# Designing a nanobody against a phage DUF1353 protein

The surface covered by the binder combined a protruding loop, exposed strands and an acidic patch at the end of a helix. It belonged to a DUF1353 domain-containing protein from unclassified Caudoviricetes, and the binder was a 117-residue nanobody. All structures and binding effects described here were computed, and none was measured in a laboratory.

Target sequence: MNVVVGYVDVPQMEPMPFTDRYMTVRDISVKYSIDGDQYHLVIPSGFVTDGASIPMVCWQIIGTPYSPRFIQAAIVHDYMCDNDWEVDLMSIIFRELLKLNNVSNDKAELMYRAVHAYMS

Starting nanobody: QVQLQESGGGLVQPGGSLRLSCAASGSVSGIYLAGWYRQAPGKQREPVAISESVTNLKYAEPVKGRFTISRDNAQNKVYLQMNSLKPEDTAVYYCWLVQRRGRVESWGQGTQVTVSS

Numbering runs sequentially along each chain and follows no antibody scheme. Initially, the binder's CDR3 ran along the target's Gly46 to Val48 strand and reached Asp82 and Asp84, while CDR1, CDR2 and the framework met the target between Met16 and Arg21.

Each candidate was built from the best design so far, called the template, and compared with it. Replaced residues always belong to the binder, and their contact partners to the target.

## Candidate 1

Glu52 to Asp, Arg101 to Lys, Arg103 to Ser and Val104 to Asn were checked together in silico and looked like a downgrade. In the template, Glu52 formed a salt bridge with the target's Arg21, Arg101 with Asp84, and Arg103 with Asp50, Asp78 and Asp82. The candidate had no reliable pose, and no single replacement could be blamed.

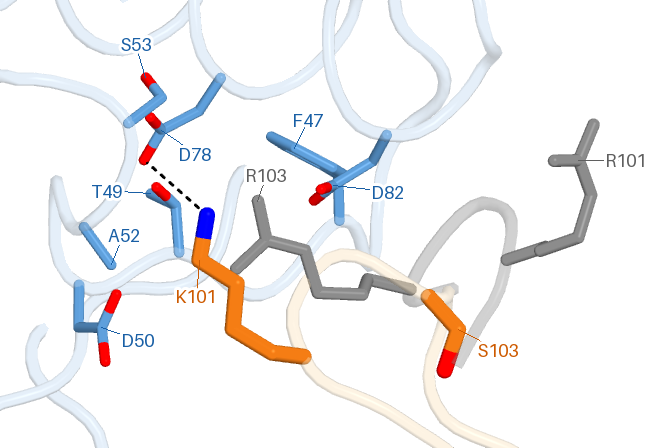
Arg103 to Ser and Arg101 to Lys near the target's Asp50, Asp78 and Asp82, with old side chains gray, new ones orange and target residues blue. In every panel, a dashed line is a polar contact in that particular model; a bond that most other predictions lack is treated as absent in the text.

## Candidate 2

Val104 to Asn, alone in CDR3, was predicted to reduce affinity. Valine had rested against the target's Phe47, and the variant could not be placed with confidence. A polar amide was perhaps a poor substitute beside that aromatic ring in this setting.

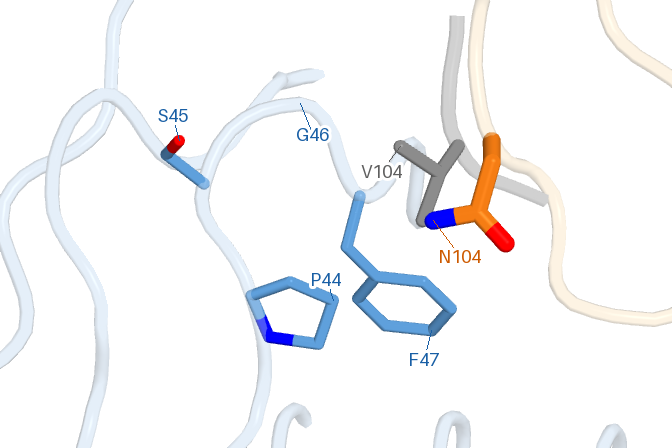
Val104 to Asn beside the target's Pro44 to Phe47.

## Candidate 3

With Tyr32 to Phe, Glu52 to Lys, Tyr59 to Ile and Val104 to Gly, predicted affinity was lower than the template's. No trustworthy pose emerged. Phenylalanine lacked the hydroxyl of Tyr32, which had hydrogen-bonded to the target's Arg21 and Asp50, and lysine may have repelled Arg21.

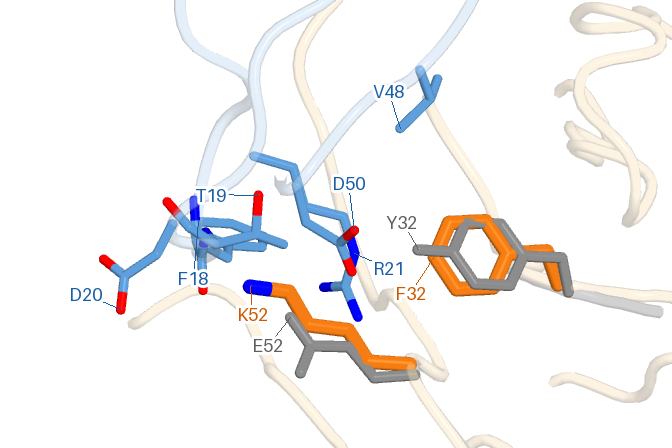
Tyr32 to Phe and Glu52 to Lys, laid onto the template's pose near the target's Arg21 and Asp50.

## Candidate 4

Arg103 to Lys, tested computationally, looked like an upgrade and became the template. This CDR3 lysine kept the packing on the target's Phe47 and Asp82, the backbone pairing with Val48 and the salt bridge to Asp82. The bridges to Asp50 and Asp78 disappeared, as did the backbone hydrogen bond from the binder's Gly102 to Asp82. These losses did not explain the gain.

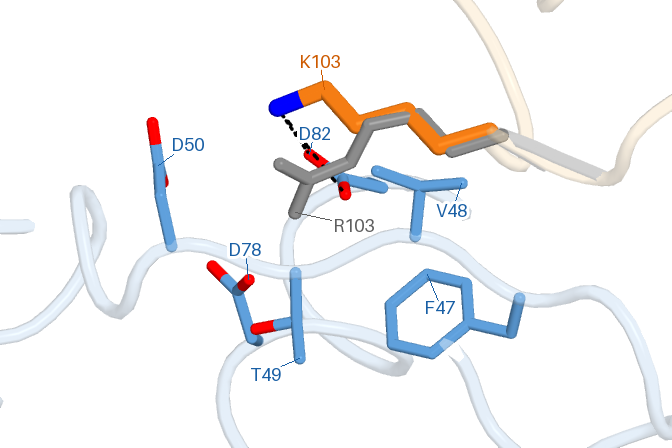
Arg103 to Lys among the target's Phe47, Asp50, Asp78 and Asp82.

## Candidate 5

On the new template, Val104 to Asn was modelled as a strongly affinity-reducing change. Valine had packed against the target's Pro44 and Phe47, and losing that nonpolar contact may have been why the pose became uncertain.

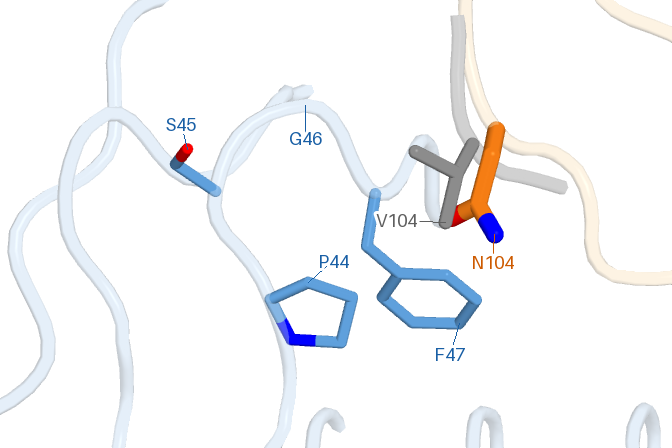
Val104 to Asn near the target's Pro44 and Phe47.

## Candidate 6

For Glu105 to Ile, computed affinity was higher, and the replacement was carried forward. Like glutamate, this CDR3 isoleucine packed on the target's Met23 and Gly46 and paired with the Gly46 backbone. The binder's Val104 gained packing on Gly46, while its Ile50 lost packing on Pro17. Glutamate had made no salt bridge, so a hydrophobic side chain probably suited the neighboring methionine better.

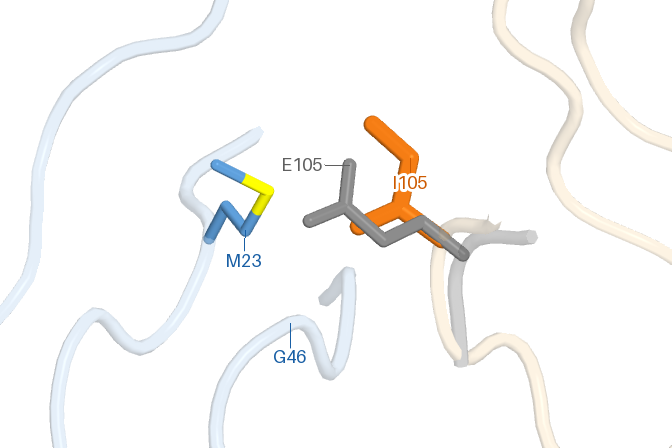
Glu105 to Ile beside the target's Met23 and Gly46.

## Candidate 7

Tyr32 to Asp, Leu33 to Gly, Val98 to Asn and Arg101 to Asn looked like a large downgrade in silico. The complex had no dependable arrangement. Leu33 had covered the target's Met16 and Arg21, Val98 had lain against Val48, and Arg101 had paired with Asp84, so several supports were plausibly removed at once.

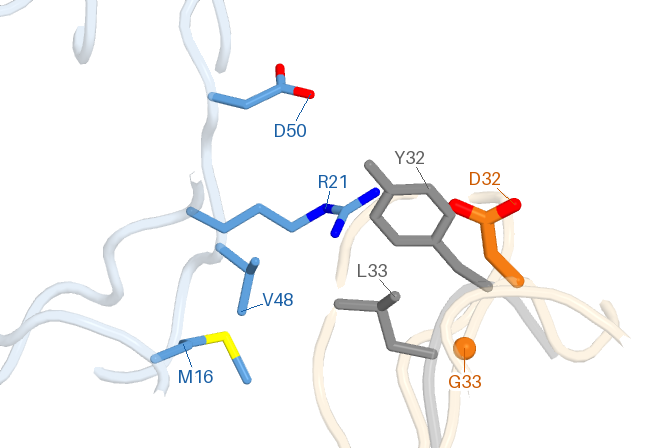
Leu33 to Gly and Tyr32 to Asp, laid onto the template's pose near the target's Met16 and Arg21.

## Candidate 8

Tyr32 to Glu, in CDR1, was predicted to be affinity-neutral and was not kept. A salt bridge to the target's Arg21 took the place of tyrosine's hydrogen bond and packing there, while the binder's Val104 lost its packing on Phe47. The exchange appeared roughly even.

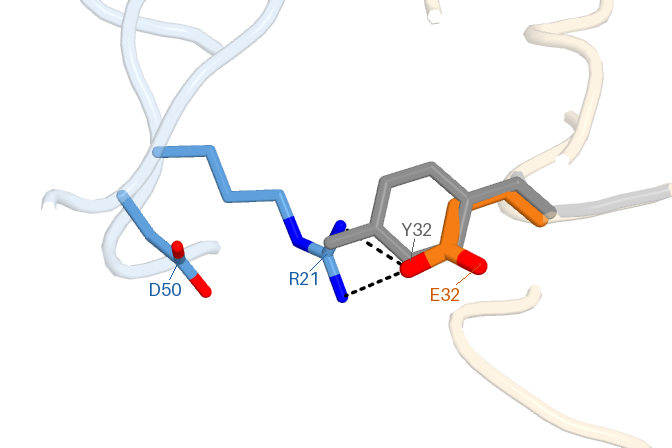
Tyr32 to Glu near the target's Arg21 and Asp50.

## Candidate 9

With Tyr59 to Asp, Arg101 to Ser, Gly102 to Ser and Ile105 to Leu, modelled affinity was far lower. Ser101 only grazed the target's Asp82, and the salt bridge to Asp84 was gone. Leu105 kept the Met23 contact and backbone pairing but no longer packed on Gly46. Positions 59 and 102 stayed marginal. The lost charge pair was a likely, though unisolated, cause.

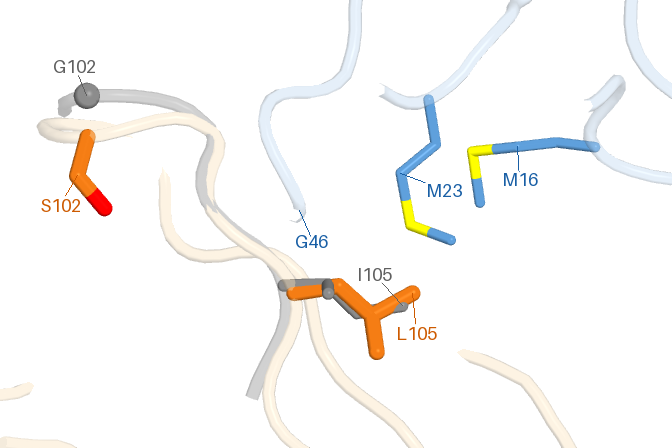
Ile105 to Leu and Gly102 to Ser, with the target's Met16, Met23 and Gly46.

## Candidate 10

Tyr59 to Phe looked like a wash in the calculation, and the template stood. Either ring at this CDR2 position merely brushed the target's Phe18, so the hydroxyl seemed dispensable. The binder's Val104 again lost its Phe47 packing without evident cost.

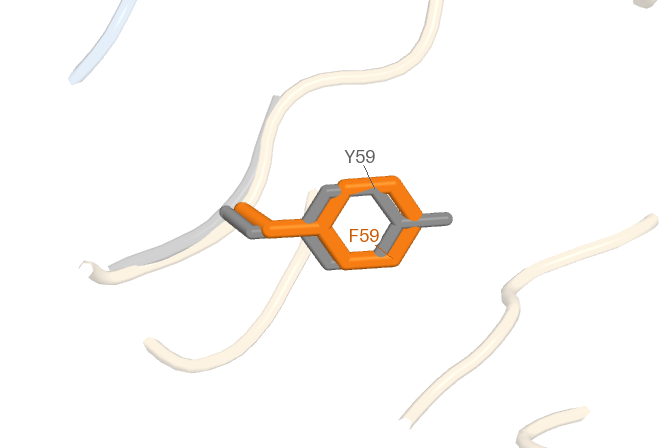
Tyr59 to Phe, with no target residue close enough to be drawn.

## Candidate 11

Tyr32 to Phe, Leu33 to Arg, Glu52 to Val and Arg101 to Tyr together sharply reduced predicted affinity. No convincing pose remained. The set placed a positive charge where leucine had touched the target's Arg21 and removed the charges that had paired with Arg21 and Asp84, any of which could have contributed.

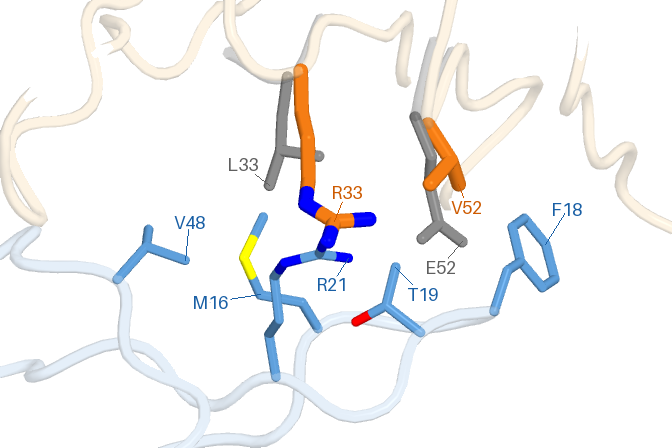
Leu33 to Arg and Glu52 to Val, laid onto the template's pose near the target's Met16, Thr19 and Arg21.

## Candidate 12

With Val104 to Asn, now beside Ile105, expected affinity was lower than the template's. This time there was a defined pose, in which asparagine hydrogen-bonded to the backbone of the target's Ser45. That apparently failed to offset the lost packing on Gly46 and Phe47 and the lost bond from the binder's Lys58 to the Phe18 backbone.

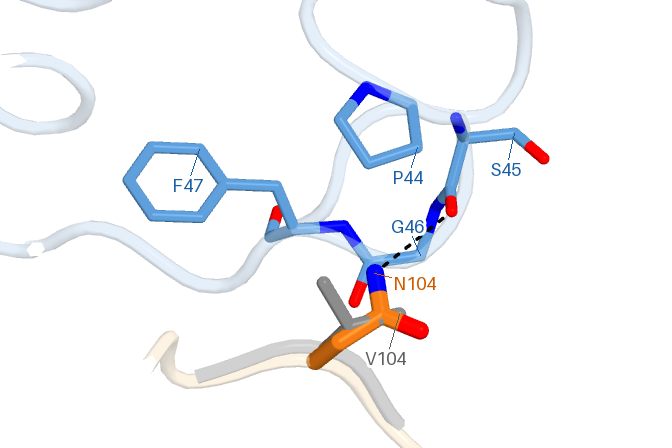
Val104 to Asn beside the target's Ser45, Gly46 and Phe47.

## Candidate 13

Tyr32 to Asp, Leu33 to Pro, Ile50 to Val and Val98 to Thr came out of the modelling as a large downgrade. The binder's placement was unresolved. Proline might have distorted CDR1 over the target's Met16 and Arg21, and threonine brought a hydroxyl to the nonpolar Val48 contact.

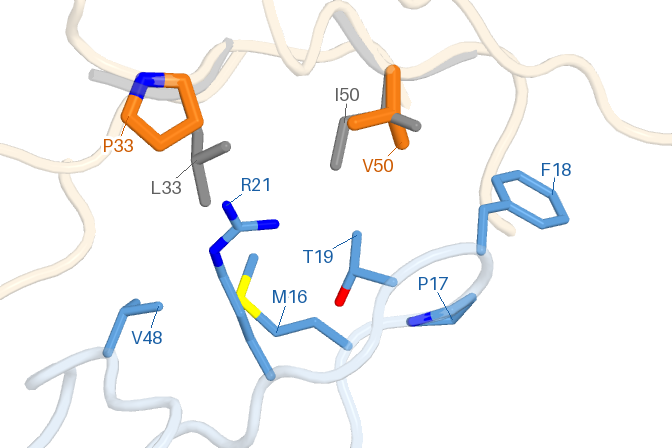
Leu33 to Pro and Ile50 to Val, laid onto the template's pose near the target's Met16, Phe18 and Arg21.

## Candidate 14

Tyr32 to Glu, Ile50 to Val, Gly102 to Arg and Val104 to Asn were together predicted to enhance affinity, and all entered the template. Where glycine had hardly made contact, Arg102 hydrogen-bonded to the target's Asp82 and Asn83, packed on Asn83 and formed a salt bridge with Asp84. Asn104 bonded to the backbone of Ser45 and Phe47 and packed on Gly46. Glu32 paired with Arg21, and Val50 kept the Phe18 contact.

Elsewhere in the binder, Lys103 traded its Asp82 salt bridge for a backbone hydrogen bond, Glu52 lost its Arg21 bridge, and Lys58 lost its bond to Phe18. Since Glu32 alone had been neutral and Asn104 alone unfavorable, Arg102 was a plausible source of the gain, but it was never tested separately.

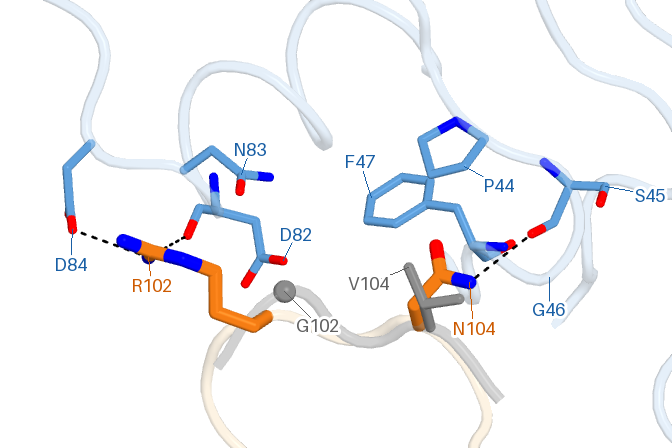
Val104 to Asn and Gly102 to Arg, with the target's Ser45 to Phe47 and Asp82 to Asp84.

## Candidate 15

With Glu52 to Asp, Tyr59 to Thr, Val98 to Ile and Ile105 to Val, computed affinity was much lower. Although mostly conservative, the set left no credible pose. Side-chain size may have mattered against the target's Thr19, Val48 or Met23, but the contacts could not settle this.

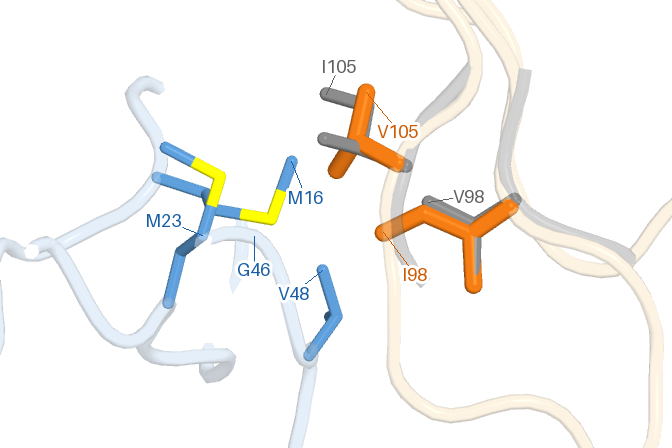
Ile105 to Val and Val98 to Ile, laid onto the template's pose near the target's Met23, Gly46 and Val48.

## Candidate 16

Glu32 to Trp, Val50 to Ile, Arg102 to Thr and Asn104 to Val looked like a downgrade in silico. Trp32 packed on the target's Arg21 and Val48, Ile50 on Phe18, and Val104 on Gly46 and Phe47. The earlier bonds of the binder's Glu52, Lys58 and Lys103 returned. However, Thr102 only skimmed Phe47, and the polar contacts of Glu32, Arg102 and Asn104 vanished, which presumably outweighed those recoveries.

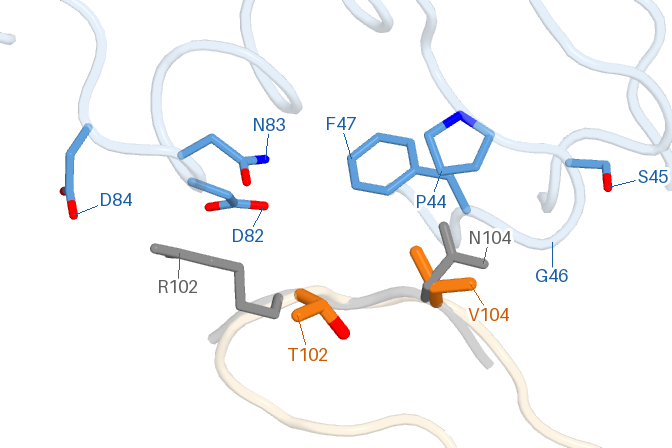
Asn104 to Val and Arg102 to Thr, with the target's Gly46, Phe47 and Asp82 to Asp84.

## Candidate 17

Arg101 to Gly was predicted to reduce affinity greatly. Arginine had formed a salt bridge with the target's Asp84, and the variant had no secure pose even with Arg102 present. The lost charge pair probably mattered, although glycine may also have loosened CDR3.

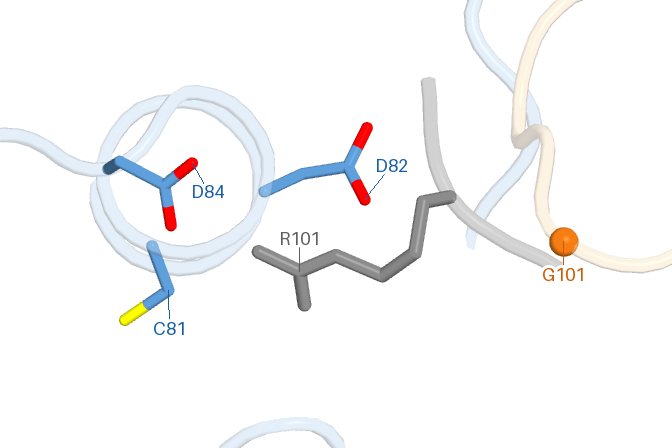
Arg101 to Gly near the target's Cys81, Asp82 and Asp84.

## What the predictions favored

The best design was candidate 14, carrying Glu32, Val50, Arg102, Lys103, Asn104 and Ile105. Its predicted binding was far better than the starting nanobody's, with moderate confidence in the interface.

Final nanobody: QVQLQESGGGLVQPGGSLRLSCAASGSVSGIELAGWYRQAPGKQREPVAVSESVTNLKYAEPVKGRFTISRDNAQNKVYLQMNSLKPEDTAVYYCWLVQRRRKNISWGQGTQVTVSS

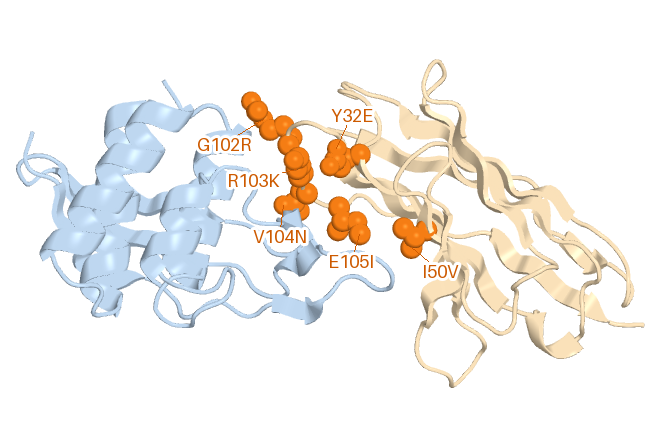
The final complex, with the target pale blue, the binder pale orange and side chains that differ from the start as orange spheres.

The predictions favored long, positive CDR3 side chains facing the target's Asp82 to Asp84: arginine at 101, lysine over arginine at 103 and, on less direct evidence, arginine at 102. Along the target's Gly46 to Val48 strand, the best design kept backbone pairing through binder positions 103 and 105, with hydrophobic isoleucine preferred to glutamate against Met23.

The binder's Leu33, Pro47, Val50 and Trp96 supplied nonpolar cover for the target's Met16 to Phe18, and its Val98 for Val48, though none was tested alone. Position 32 accepted tyrosine or glutamate opposite the target's Arg21, and position 59 tyrosine or phenylalanine.

The predictions argued against removing Arg101 and against introducing Asn104 by itself, which was favored only in combination. They also disfavored every set that replaced the binder's Leu33, Glu52 or Val98.